Designing a nanobody against a Pseudomonas PqqD family chaperone

The target is a PqqD family chaperone involved in lasso peptide biosynthesis in Pseudomonas.

Target sequence: MSEITLSTHLSRVPDLIATEMDGDLVMMSIEKGQYFGIGGIGSRVWTLLETPMSIADLARIILQEYEVDEVTCQADLLTFAQDLLDHGVVRAS

Starting nanobody (VHH) sequence: QVQLQESGGGLVQAGGSLRLSCAASGSTSSILAMGWYRQAPGKEREQVAGIFRNGITYYADSVKGRFTISRDNDTVYLQMNSLKPEDTAVYYCAAYLRSRKGFRELEQYWGQGTQVTVSS

Co-folded model of the target and the binder:
Amino acid sequence: MSEITLSTHLSRVPDLIATEMDGDLVMMSIEKGQYFGIGGIGSRVWTLLETPMSIADLARIILQEYEVDEVTCQADLLTFAQDLLDHGVVRAS
Amino acid sequence: QVQLQESGGGLVQAGGSLRLSCAASGSTSSILAMGWYRQAPGKEREQVAGIFRNGITYYADSVKGRFTISRDNDTVYLQMNSLKPEDTAVYYCAAYLRSRKGFRELEQYWGQGTQVTVSS
Repeated sequence: MSEITLSTHLSRVPDLIATEMDGDLVMMSIEKGQYFGIGGIGSRVWTLLETPMSIADLARIILQEYEVDEVTCQADLLTFAQDLLDHGVVRAS
Repeated sequence: QVQLQESGGGLVQAGGSLRLSCAASGSTSSILAMGWYRQAPGKEREQVAGIFRNGITYYADSVKGRFTISRDNDTVYLQMNSLKPEDTAVYYCAAYLRSRKGFRELEQYWGQGTQVTVSS
């Protein structure tokens, strides 16, 4: 498996149905027939991914919008991105 | 934490109709989506229709225009019209429950299945 880094770009895969419920995102992968939920800052990250974006750029925007520590933000985004990749809801490049 | 009970399956001639029901019980307030899947012998299980709690629906291309999913409280229905022999399968109800942590696959529960057989 390739290790992702802050320079890795993420983009949404095309076959997802997503909607907001109670402030969280709930989505279904058409290809996999699986349902997912995203809450908190993760839902903002998902919105930013309307346009392909590097993890470094995602972190920069989150740091501007939320009161979080830079090292913690970067680590959490790498973990979150890996979760998205593992479940096939984003692609890396 | 939820139990799902399907009903409404049976034998029907091609061109006919059936209505499947799936009643949920237990911790139903946590259900965010429900759906119908089917599995024919020797094939992979596939989702044929889904409905989110807010009413957004999904249909597989193979059933669009013929099947309609709907929900009344904790019961989900699948109206199947213009049935074809290719629709013969065991139909399963599924429910997807709220997960409280970050990004996670929703907790999934299945019914026992109901047989639909469409004769030519």

The site has two parts. The target's strands present a largely hydrophobic face of I17, T19, M21, V26, M28 and Y35, with acidic D22 in a neighboring loop. Nearby, target F36, I38 and V89 form a pocket with the helical residues F80, D83, L84 and H87. The binder's CDR1 and CDR2 loops cover the face, while CDR3 pairs with a strand and reaches the pocket.

All structures and outcomes here are computed, and none rests on a binding measurement. Each variant is compared with the reference, meaning the best design so far. Mutations are always in the binder, and numbering is sequential along each chain.

1. What is the expected binding outcome of L32V/F52V relative to the starting reference? Prediction: likely impaired. Binder L32 lies against target M21 and V26, while binder F52 spans those two plus I17, T19 and Y35. The variant has no reliable pose, but valine is probably too small to replace the broad ring.

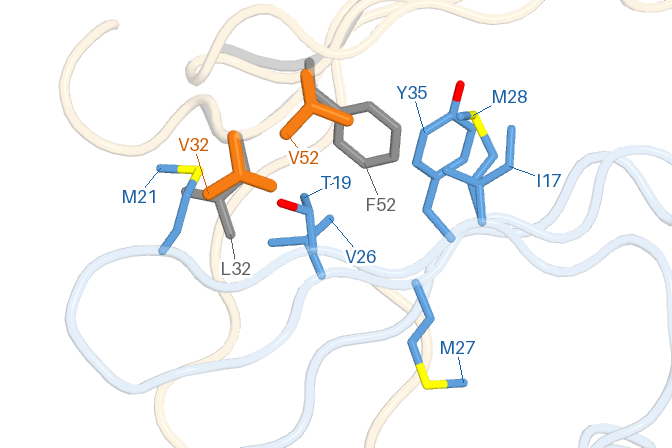
L32V/F52V near target M21, V26 and Y35, with old side chains gray, new ones orange and target residues blue. In every panel, a dashed line is a polar contact in that particular model; only those that persist from model to model count as bonds in the text.

2. Does binding survive N54L/Y96L intact? Prediction: no, it weakens greatly. Binder N54 hydrogen-bonds to target T19, and binder Y96 rests on target Y35. Leucine offers neither a polar group nor a ring, so either loss could matter, though the new contacts are uncertain.

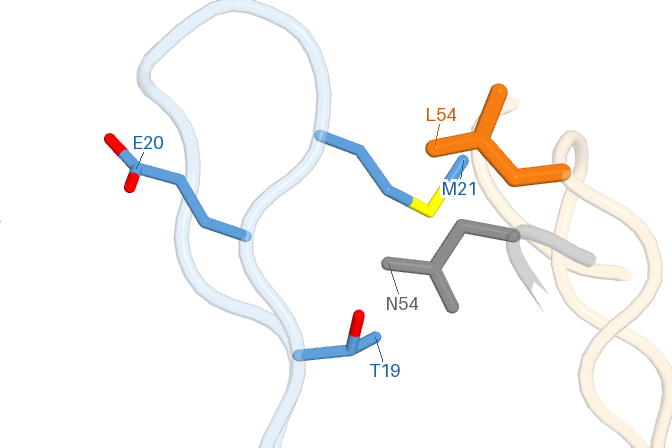
N54L beside target T19, E20 and M21.

3. If R53L/Y96D went into the binder, would the complex be more or less stable? Prediction: less stable. Leucine cannot keep the salt bridge from binder R53 to target D22, and aspartate puts a charge where a ring meets target Y35. Both are plausible costs, but no dependable pose is available to check them.

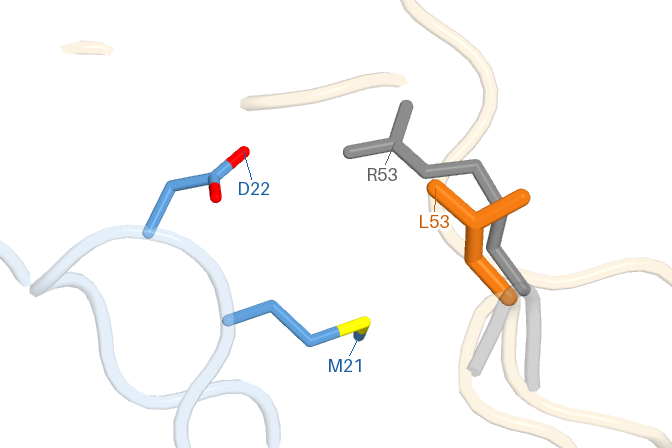
R53L beside target M21 and D22.

4. How is A33W/N54T expected to bind relative to the reference? Prediction: likely much impaired. Binder A33 sits against target Y35, where tryptophan may not fit, and threonine may alter the hydrogen bond to target T19. The variant cannot be placed on the target with confidence.

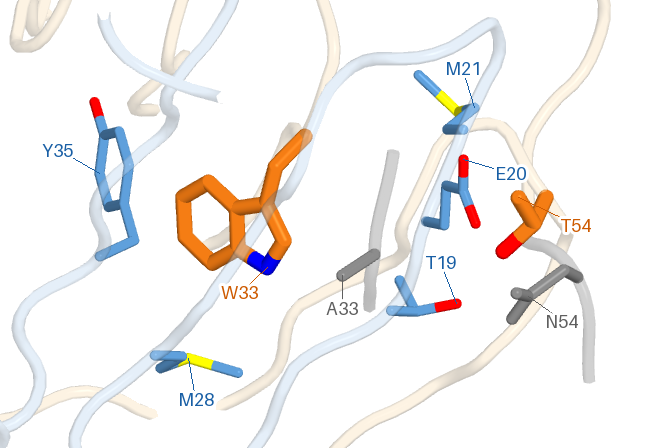
A33W/N54T with target T19, M28 and Y35.

5. Does binding survive L32D/K101G intact? Prediction: yes, and it improves. Binder D32 touches target M21 and V26 just as leucine does. Binder K101 has no steady partner, whereas G101 makes a backbone hydrogen bond with target G39. Glycine's flexibility may let CDR3 settle closer, although neither mutation is tested alone. Binder E105 loses its packing against target Q34. This variant becomes the reference.

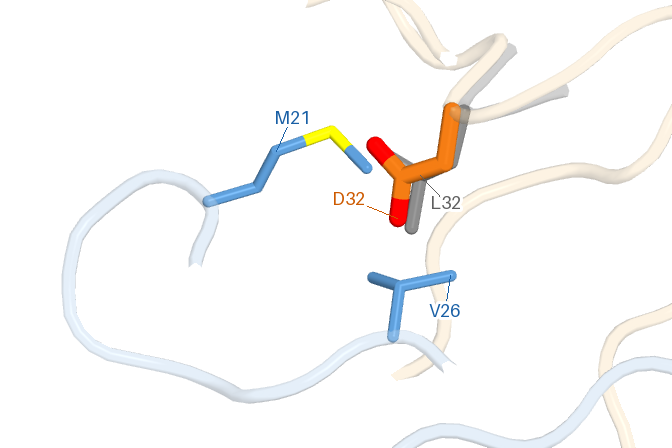
L32D against target M21 and V26.

6. Would A33L/F103L make the complex more or less stable? Prediction: much less stable. Binder F103 fills the pocket, and leucine there loses target F80 and V89. Binder L33 adds target M28 to its Y35 contact. Binder D32 gains a hydrogen bond to target Y35 as binder Q47 loses its own, and the bond to target G39 disappears. Crowding on the face may compound an underfilled pocket.

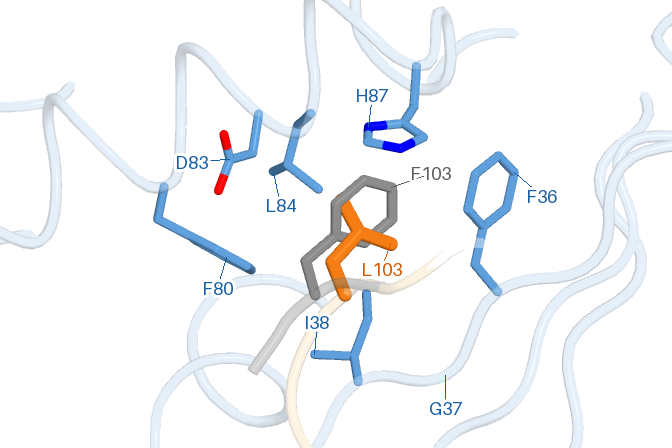
F103L among target F36, I38, F80 and H87.

7. What binding outcome should we expect from F103V/L106R? Prediction: likely impaired relative to the reference. Binder V103 no longer reaches target L84 or V89. Binder L106 lies on target Y35 and F36 and bonds to the Y35 backbone, but arginine holds no steady contact, perhaps because its charge suits this aromatic surface poorly. The bond to target G39 is also lost.

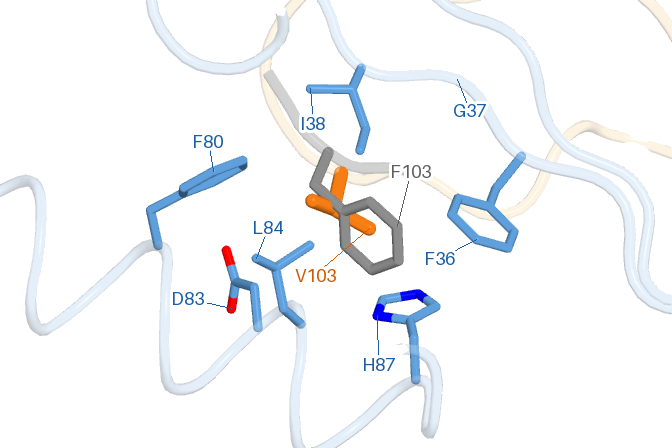
F103V among target F36, I38, F80 and L84.

8. Does binding come through N54D/F103L intact? Prediction: no, it weakens. Binder D54 keeps the hydrogen bond to target T19, while binder L103 loses target V89. Binder framework residue Y37 also loses its hydrogen bond to the backbone of target G33. Poorer pocket filling may be responsible, as may the new charge near target E20.

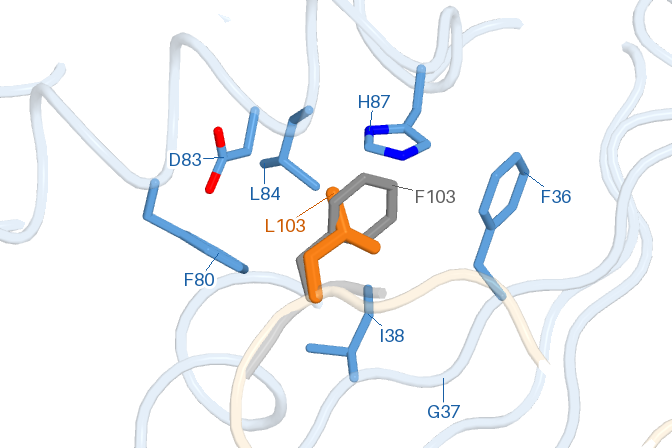
F103L with target F36, F80, D83 and L84.

9. With I56S/G101Y in the binder, would the complex be more or less stable? Prediction: much less stable. Serine offers less surface than binder I56 for packing on target T19. Tyrosine may disrupt the turn that lets binder G101 bond to target G39. Without a trustworthy pose, both explanations remain tentative.

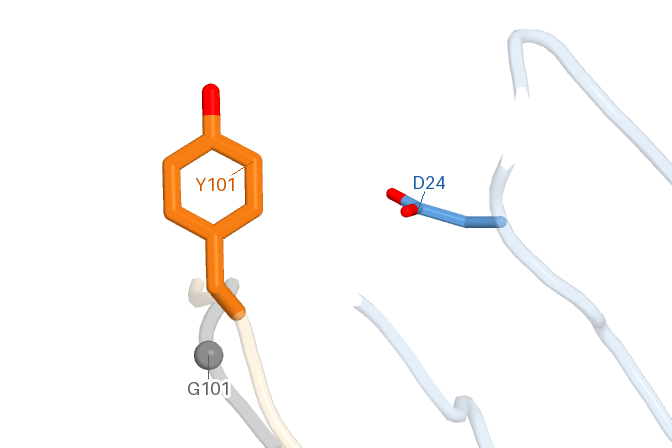
G101Y near target D24.

10. How should Y58V/E105I compare with the reference in binding? Prediction: likely impaired. Binder Y58 covers target I17, M28 and I30, and valine misses I30. Binder I105 keeps target F36 and adds H87, but gives up glutamate's hydrogen bond to target Q34. New packing elsewhere, including binder Q47 on target I30, apparently fails to compensate.

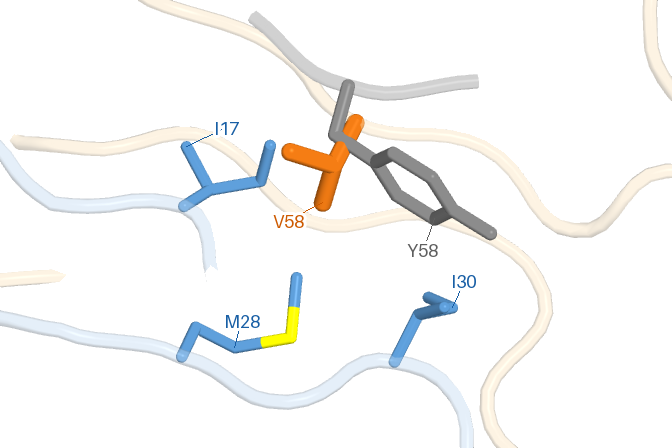
Y58V beside target I17, M28 and I30.

11. Does binding survive S99V/G102V intact? Prediction: yes, and it improves. Binder position 99 has no steady target contact with either side chain. Binder G102 only grazes the target, whereas V102 packs against target F80 and forms a backbone hydrogen bond with target G39. Extra hydrophobic cover at the pocket's rim is the likeliest explanation, though V99 could contribute indirectly. Both mutations join the reference.

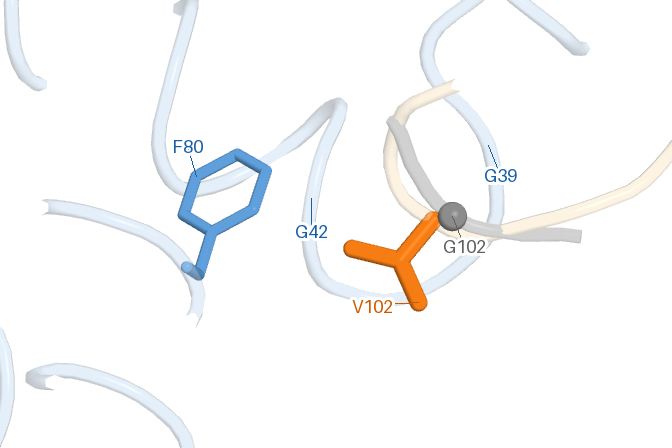
G102V beside target G39, G42 and F80.

12. If R104K/E105R went into the binder, would the complex be more or less stable? Prediction: about equally stable. Binder position 104 bonds to target G37 through its backbone, which lysine preserves. Binder R105 still lies on target F36 but loses the hydrogen bond to target Q34, suggesting that this bond is dispensable. The reference is unchanged.

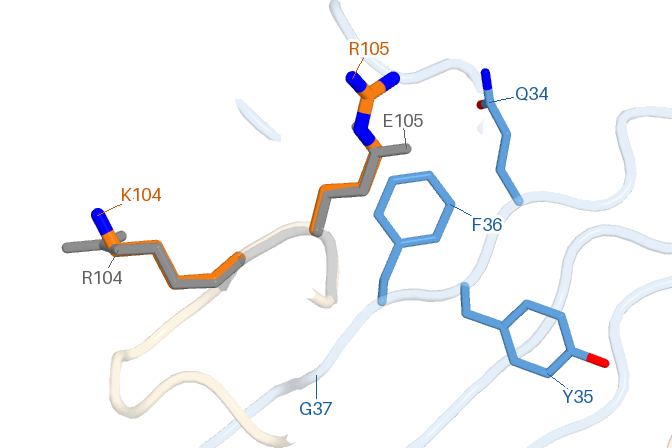
R104K/E105R along target Q34, Y35, F36 and G37.

13. What is the expected effect of N54S/F103L on binding? Prediction: likely impaired. Binder S54 retains the hydrogen bond to target T19, but binder L103 loses target F36, F80 and V89. The bond from binder Y37 to target G33 goes too. Leucine again seems a poor substitute for a ring in this aromatic pocket, though it never appears without a second mutation.

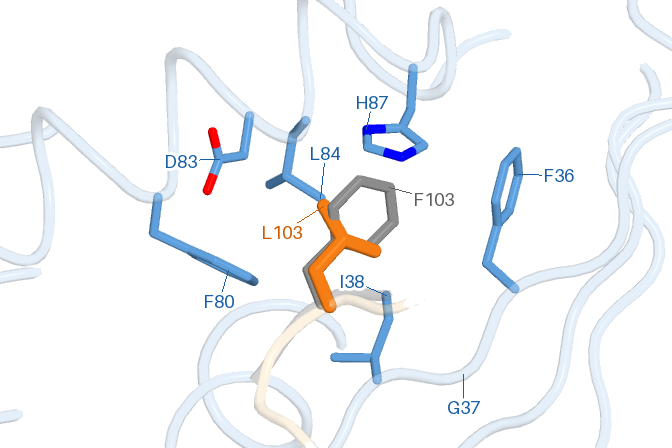
F103L facing target F36, I38, F80 and H87.

14. Is binding preserved with I56L/V102I? Prediction: yes, it stays about the same. Binder L56 still touches target T19, and binder I102 keeps both target F80 and the backbone bond to target G39. These similar hydrophobic side chains appear to do the same jobs, and the reference stays as it is.

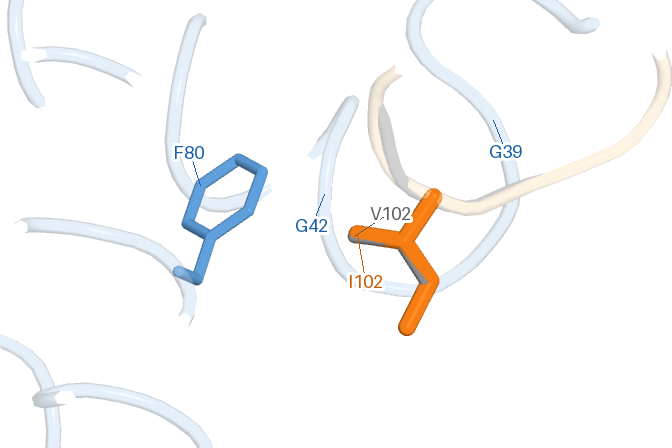
V102I beside target G39, G42 and F80.

15. Would I56Y/L106M leave the complex more or less stable? Prediction: more stable. Binder position 56 shifts its packing from target T19 to the more hydrophobic I17. Binder M106 keeps leucine's contacts and backbone bond and also reaches target V26, plausibly because methionine is longer and more flexible. Elsewhere, binder E105 regains packing on target Q34, and binder R98 loses its salt bridge to target D22. Either mutation could supply the gain, and both enter the reference.

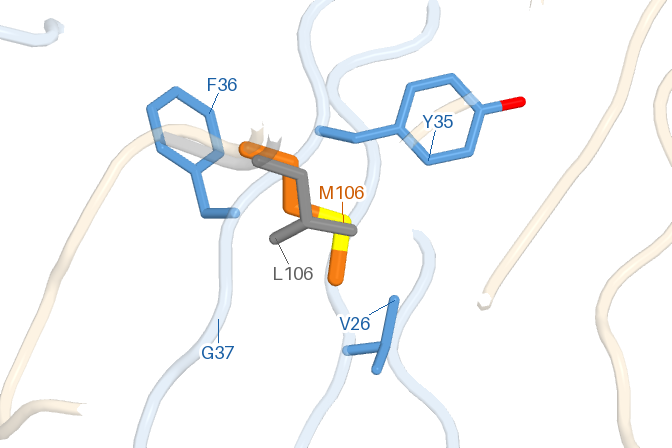
L106M against target V26, Y35 and F36.

16. How is Y96L/V99L expected to bind relative to the reference? Prediction: likely impaired. Binder L96 still touches target Y35, while position 99 goes from brushing target G37 to no steady contact. Binder R98 regains its salt bridge and bonds to the backbone of target M21. However, binder D32 leaves target V26 and approaches the like-charged target D22, and binder G101 loses its bond to target G39. The loops may be rearranging unfavorably, and the reference stands.

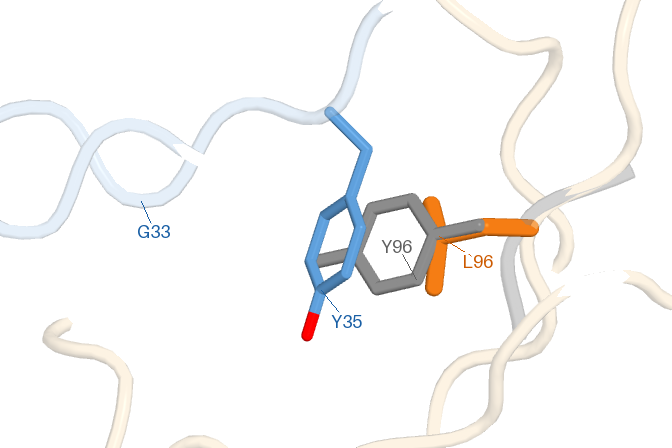
Y96L beside target G33 and Y35.

The best design is variant 15, which carries L32D/I56Y/S99V/K101G/G102V/L106M. It has a confidently modelled interface and is predicted to bind far better than the starting nanobody.

Final sequence: QVQLQESGGGLVQAGGSLRLSCAASGSTSSIDAMGWYRQAPGKEREQVAGIFRNGYTYYADSVKGRFTISRDNDTVYLQMNSLKPEDTAVYYCAAYLRVRGVFREMEQYWGQGTQVTVSS

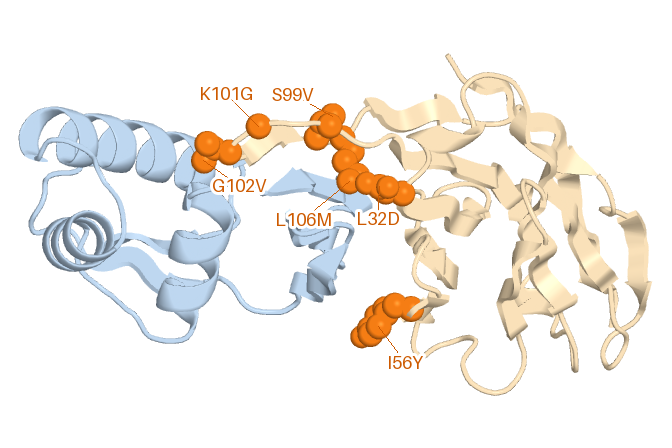
The whole final complex, with the target pale blue, the binder pale orange and side chains that differ from the start as orange spheres.

The predictions favor a binder that fills the pocket with F103 and covers the strand face with aromatic F52, Y58 and Y96. They also favor CDR3 backbone bonds to target Y35, G37 and G39, with glycine at binder position 101, valine or isoleucine at 102, and a hydrophobic residue at 106. Methionine there does best, paired with tyrosine at 56. The favored binder keeps A33 small, N54 bonded to target T19 and R53 paired with target D22, while 104 and 105 tolerate the other charged side chains tried.

The predictions argue against shrinking the binder's interface aromatics, adding bulk at 33 or 101, and placing charge at 96 or 106. Because every variant changes two residues, each preference for a single position remains an inference.